# A helical minibinder against a Legionellales pyrophosphokinase

Our target was 2-amino-4-hydroxy-6-hydroxymethyldihydropteridine pyrophosphokinase from Legionellales, an enzyme of folate biosynthesis.

Target sequence: MTLCYLGLGSNLNSPARQLRRAINALRRLPDSCITQEASFYWSEAWGRKAQPKFCNTVVALQTRLSPQRLLDCCHQIEQQQQRIRKIKWGARTLDIDILLYGSQKIDTLTLKVPHPRIIERDFVLLPLLEIAPSLTIDGLNLSSLVLNKPCSTHKVRV

We began with a 63-residue minibinder with two helices.

Starting sequence: SQKDKEFLEELEQIIEDIREDTEELMDLIRTGASEDLIIVFAEEIEQNFEMMINHIENYLASQ

Modelled complex:
């Protein structure tokens, strides 16, 4: 079993509900078990004339699936939730990113792990810090990475 | 008109999202889900109502 971290995000068709549907689908993956789920985080860009808001979370997944098989499963879940009729731009109701796959470094045409922008995104770092406070990425503690970023994402009740 | 049809289809989708979120919120409360998760869904319902109002306002302004 390999401990992986997956980032989930949505900004369409009830984003929080899309995240819960995706987490339930991840629970049903073969040879896999969700071990931790972070809280849901909203983007800071709450306007009066609401633009779609992002909702993000992170889950810890123990799996026997190979990195490519896990990626394929994540793509299948995304596609199943792409049932937005008549969207011309191919807008996605759900994004699932493999953030970490154990301690492996993976750099193929289809997959980069650790995810290349993990340290740049507070909507990934905050939920990840919540469920894995001792985790390091490229030798850097998550807490130090968060302290050096402008905060644009909030947990609902932090 | 095609514009009216598109408006009504989008409005119907927002209304369905509100209905489904309300069902989810009720289930979360019945099953004793965390306060944070319950509040997330209440806030999502609020956002959907704001989207509905904005969608209606945009349609009326285009008439």

The site on the target comprised a helical stretch carrying P15, A16, R17 and R20, the strand residue W42, and loop residues including N13, S14, F40, K49 to K53, and V156 to V158. The binder's first helix offered acidic side chains to the arginines, while its second lay across F40, W42 and V156.

Every structure I will describe, and every gain, loss or tie, was computed rather than measured. Each design was made from the best one so far, which I will call the working design, and compared with it. Substitutions always refer to the binder.

## Along the second helix

Following D36->S and V40->A, the complex was predicted to be far less stable. Binder D36 had only grazed target S39, V156 and R157, whereas V40 had rested against target F40 and V156. The variant could not be placed reliably on the target. Alanine may have left a hydrophobic gap, but this pair alone could not tell us which substitution mattered.

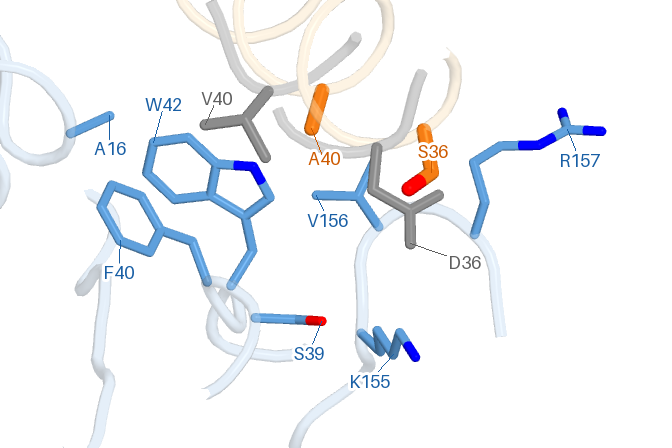
V40->A and D36->S overlaid on the earlier pose near target S39, F40 and V156, with old side chains gray, new ones orange and target residues blue. Each close-up shows one of several predicted models, with close polar atoms joined by dashes; the discussion ignores those that don't recur across predictions.

Following N58->D, the complex showed essentially unchanged predicted binding. Neither side chain at this position held a lasting contact with the target, although binder N54 now leaned on target K49. We stayed with the starting design.

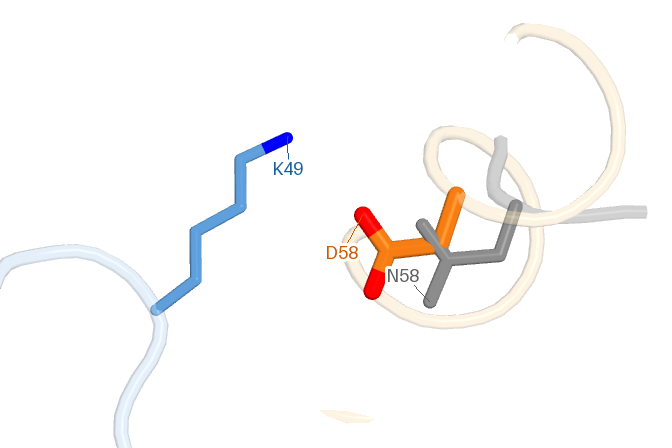
N58->D with target K49.

L37->V with N54->H weakened predicted binding. The shorter valine gave up leucine's contact with target F40, and binder E24 stopped packing against target R20. Histidine did settle against target K49 and A50, with a hydrogen bond to the K49 backbone, and binder M51 reached target P52. Those additions apparently did not make up for the losses.

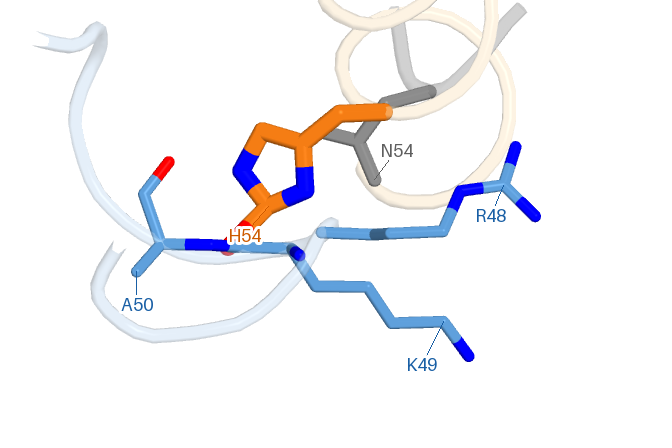
N54->H beside target R48, K49 and A50.

## Around the arginines and target F40

Following D17->T and D36->I, the modelled complex was much less stable. Binder D17, on the first helix, had touched target N13 and S14 and formed a salt bridge with target R17. Threonine cannot supply that charge, and isoleucine put a branched hydrocarbon at the interface's edge. With no dependable bound structure, we could not separate their effects.

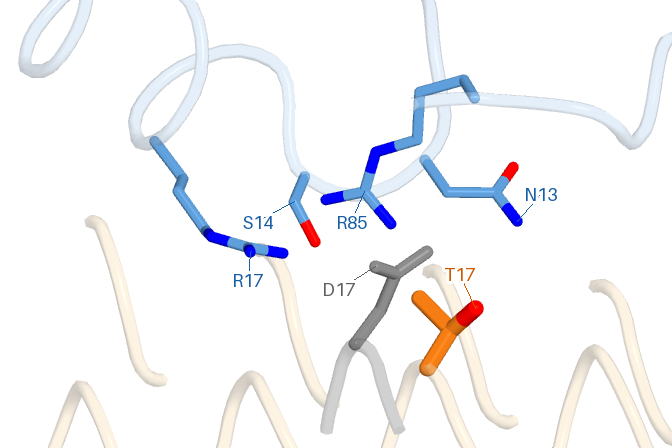
D17->T near target N13, S14, R17 and R85.

Following L37->F and I39->M, the complex showed impaired predicted binding. The new ring kept the contact with target F40 and reached target R20, but binder E24 no longer packed on that arginine. Methionine, meanwhile, lost isoleucine's hold on target V156 and R157. Crowding near R20 or the loosened grip could have been responsible.

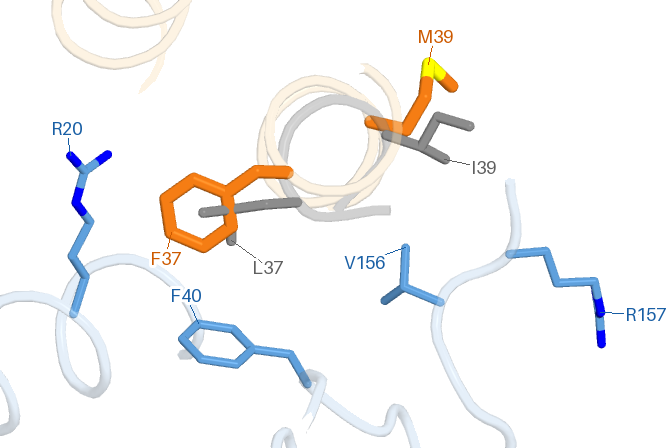
L37->F and I39->M with target R20, F40, V156 and R157.

D36->S on its own strengthened predicted binding, and this became the working design. Serine still just brushed target S39 and V156, so the contacts offered little explanation. Perhaps a small, neutral, polar group sat more comfortably at this rim. Notice what that suggested about our first design: V40->A was the likely source of its trouble.

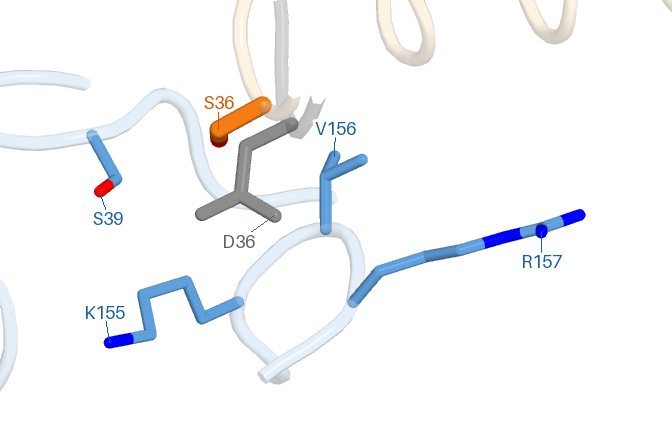
D36->S near target S39, K155, V156 and R157.

Following L28->K, the complex was computed to be far less stable. This first-helix leucine had lain against target R20, and the lysine variant found no convincing pose. An arginine's long stem can pack against a hydrocarbon, but its charged tip would probably repel a neighbouring lysine.

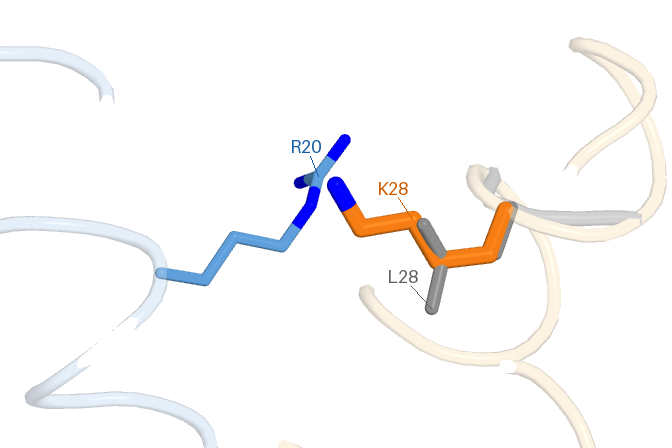
L28->K overlaid on the earlier pose beside target R20.

## The second helix around target W42

Following M51->I, the complex showed about the same predicted binding. Neither hydrophobic side chain engaged the target consistently, which fitted that result. We kept methionine.

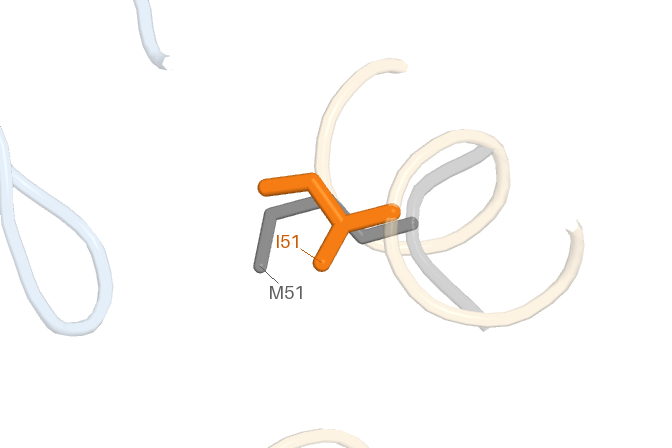
M51->I, with no target residue close enough to be drawn.

F41->W with E43->F greatly weakened predicted binding. Binder F41 had nestled against target A16, R17 and R20, while E43 had hydrogen-bonded to target W42 and paired with R157. No trustworthy pose emerged. Tryptophan may have been too bulky, and phenylalanine could make neither of glutamate's polar interactions, so either could have contributed.

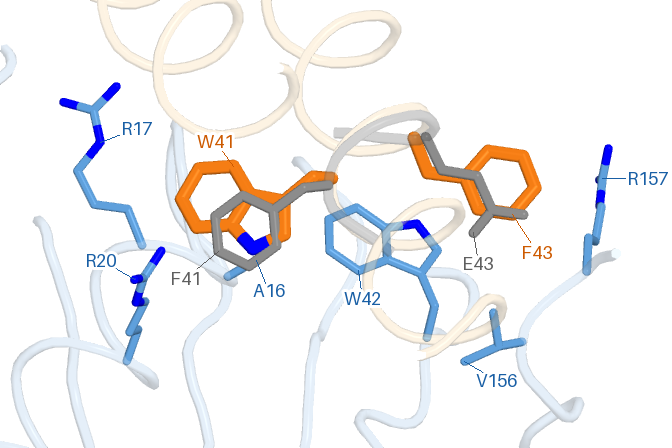
F41->W and E43->F among target A16, R17, R20, W42 and R157.

Following V40->M and Q47->N, the predicted complex was much less stable. Methionine still touched target F40 and W42, but traded V156 for A16. Asparagine, shorter than glutamine, lost target W42 and scarcely reached K53. Other contacts disappeared too: binder L37 with target F40, I39 with V156, and the hydrogen bond from E43 to W42. That suggested the helix had been unseated, though we could not say by which substitution.

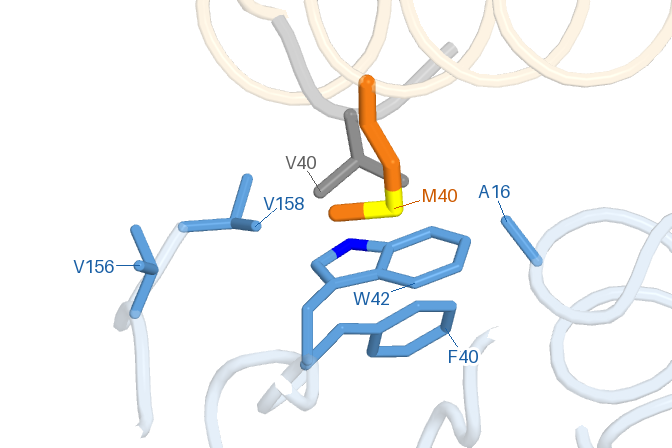
V40->M among target A16, F40, W42, V156 and V158.

Following E44->S, the complex showed severely impaired predicted binding. Consider what the glutamate had been doing. It packed against target S14, P15, A16 and W42, and hydrogen-bonded to the backbone of A16 and R17. Near the start of a helix, exposed backbone NH groups make good partners for a carboxylate. Serine, presumably too short to reach them, only skimmed S14 and W42. Binder I39 also let go of target V156, although M51 picked up target P52.

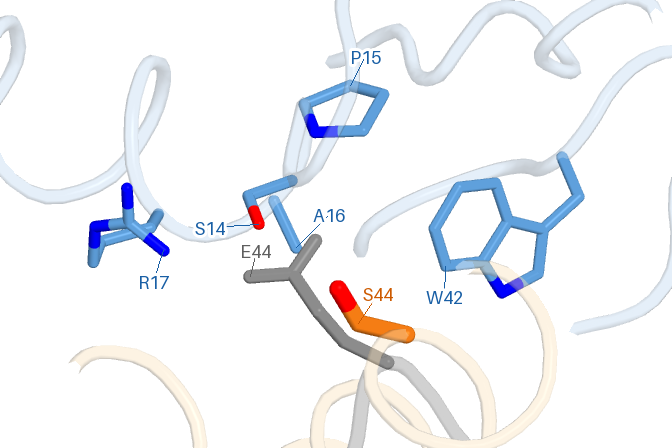
E44->S beside target S14, P15, A16, R17 and W42.

## The polar edges

D17->N left predicted binding roughly unchanged. Asparagine stayed against target N13 and offered a hydrogen bond to target R17 in place of aspartate's salt bridges with R17 and R85. Charge here seemed dispensable, perhaps because binder E20 and D21 were also placed to pair with R17. We retained aspartate.

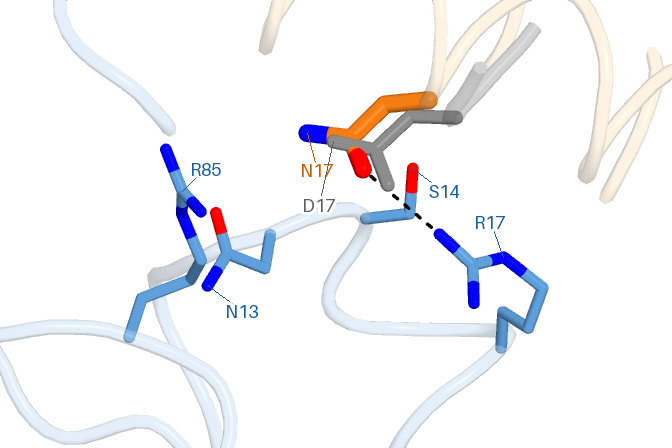
D17->N with target N13, S14, R17 and R85.

Following I53->E and N58->D, the modelled complex was more stable, and both joined D36->S in the working design. Binder D58 now formed a salt bridge with target K49, while position 53 had no persistent target contact before or after. It was tempting to credit the bridge, but recall that N58->D alone had made no clear difference in the starting design. The added glutamate might have helped through overall charge or helix behaviour, but it was never tested alone.

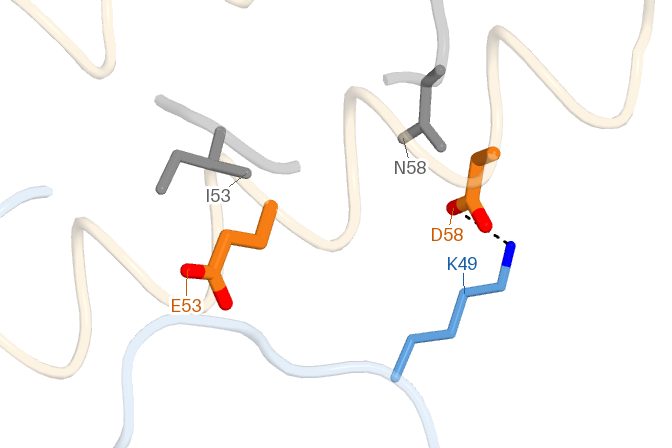
N58->D and I53->E, with target K49.

## The middle of the interface

Following E10->L and V40->F, the complex showed greatly impaired predicted binding. Position 10, on the first helix, stayed clear of the target. The new phenylalanine kept valine's partners, target F40 and V156, and also reached target A16, Y41, W42 and C55. So broader contact did not mean a better fit. The ring may have overfilled the space, although E10->L could have contributed.

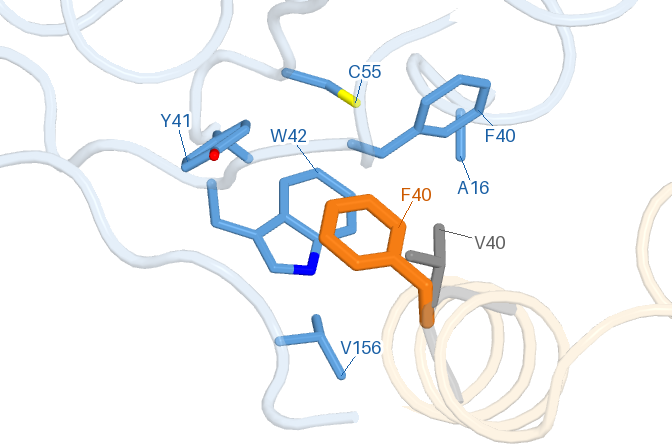
V40->F among target A16, F40, Y41, W42, C55 and V156.

E44->Q weakened predicted binding. Glutamine kept the packing against target S14, A16 and W42 and the hydrogen bond to the A16 backbone, but lost P15 and the bond to the R17 backbone. Binder D17 gained a salt bridge with target R85, without rescuing the design. Since glutamine matches glutamate in length, the carboxylate itself appeared to matter.

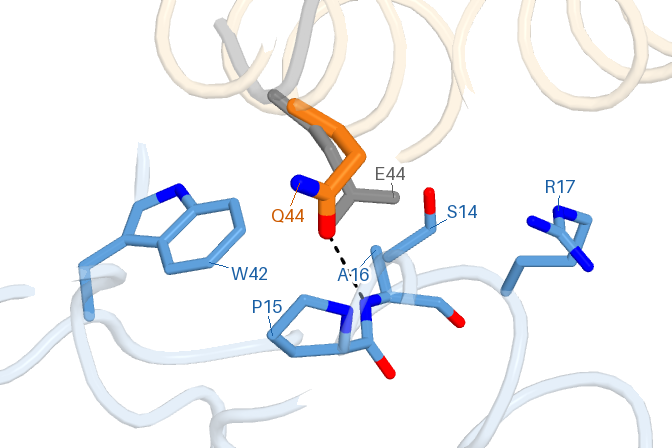
E44->Q beside target S14, P15, A16, R17 and W42.

Following E10->W and E44->I, the complex was predicted to be far less stable, and its pose was uncertain. Binder E10 had no regular target partner, whereas isoleucine's side chain could accept none of the hydrogen bonds made by E44. That loss was the likelier cause, given the serine and glutamine results, though tryptophan's role remained unresolved.

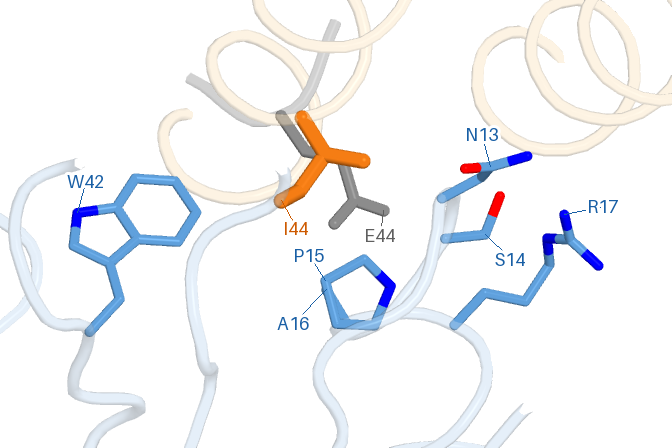
E44->I near target N13, S14, P15, A16, R17 and W42.

## What this surface asked for

The best design overall carried D36->S, I53->E and N58->D. It had a confidently modelled interface and was predicted to bind far better than the start.

Final sequence: SQKDKEFLEELEQIIEDIREDTEELMDLIRTGASESLIIVFAEEIEQNFEMMENHIEDYLASQ

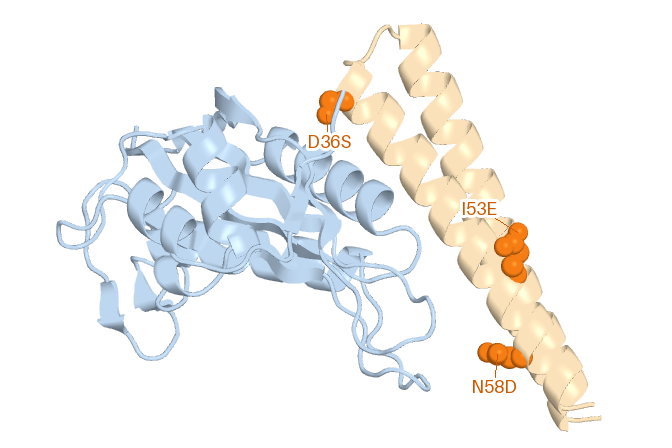
The final complex, with the target pale blue, the binder pale orange and side chains that differ from the start as orange spheres.

So what did the predictions favor? At the centre, they favored glutamate at binder position 44, with both the reach and the charge to engage the backbone of target A16 and R17. Nearby, they favored a compact valine at 40 against target F40 and V156, since every design with a smaller or larger residue there fared much worse. Binder L37, I39 and F41 completed the hydrophobic face, and E43 and Q47 met target W42, though the evidence for these positions came from paired substitutions.

On the first helix, the favored design presented acids at 17, 20, 21 and 24 to target R17 and R20, with asparagine tolerated at 17, and kept leucine at 28 against R20. Its gains came at the margins: a small serine at 36, and acids together at 53 and 58, the latter facing target K49.

The predictions argued against a positive charge beside target R20, against shortening or neutralizing binder E44, and against adding bulk to the hydrophobic face merely to touch more of the target.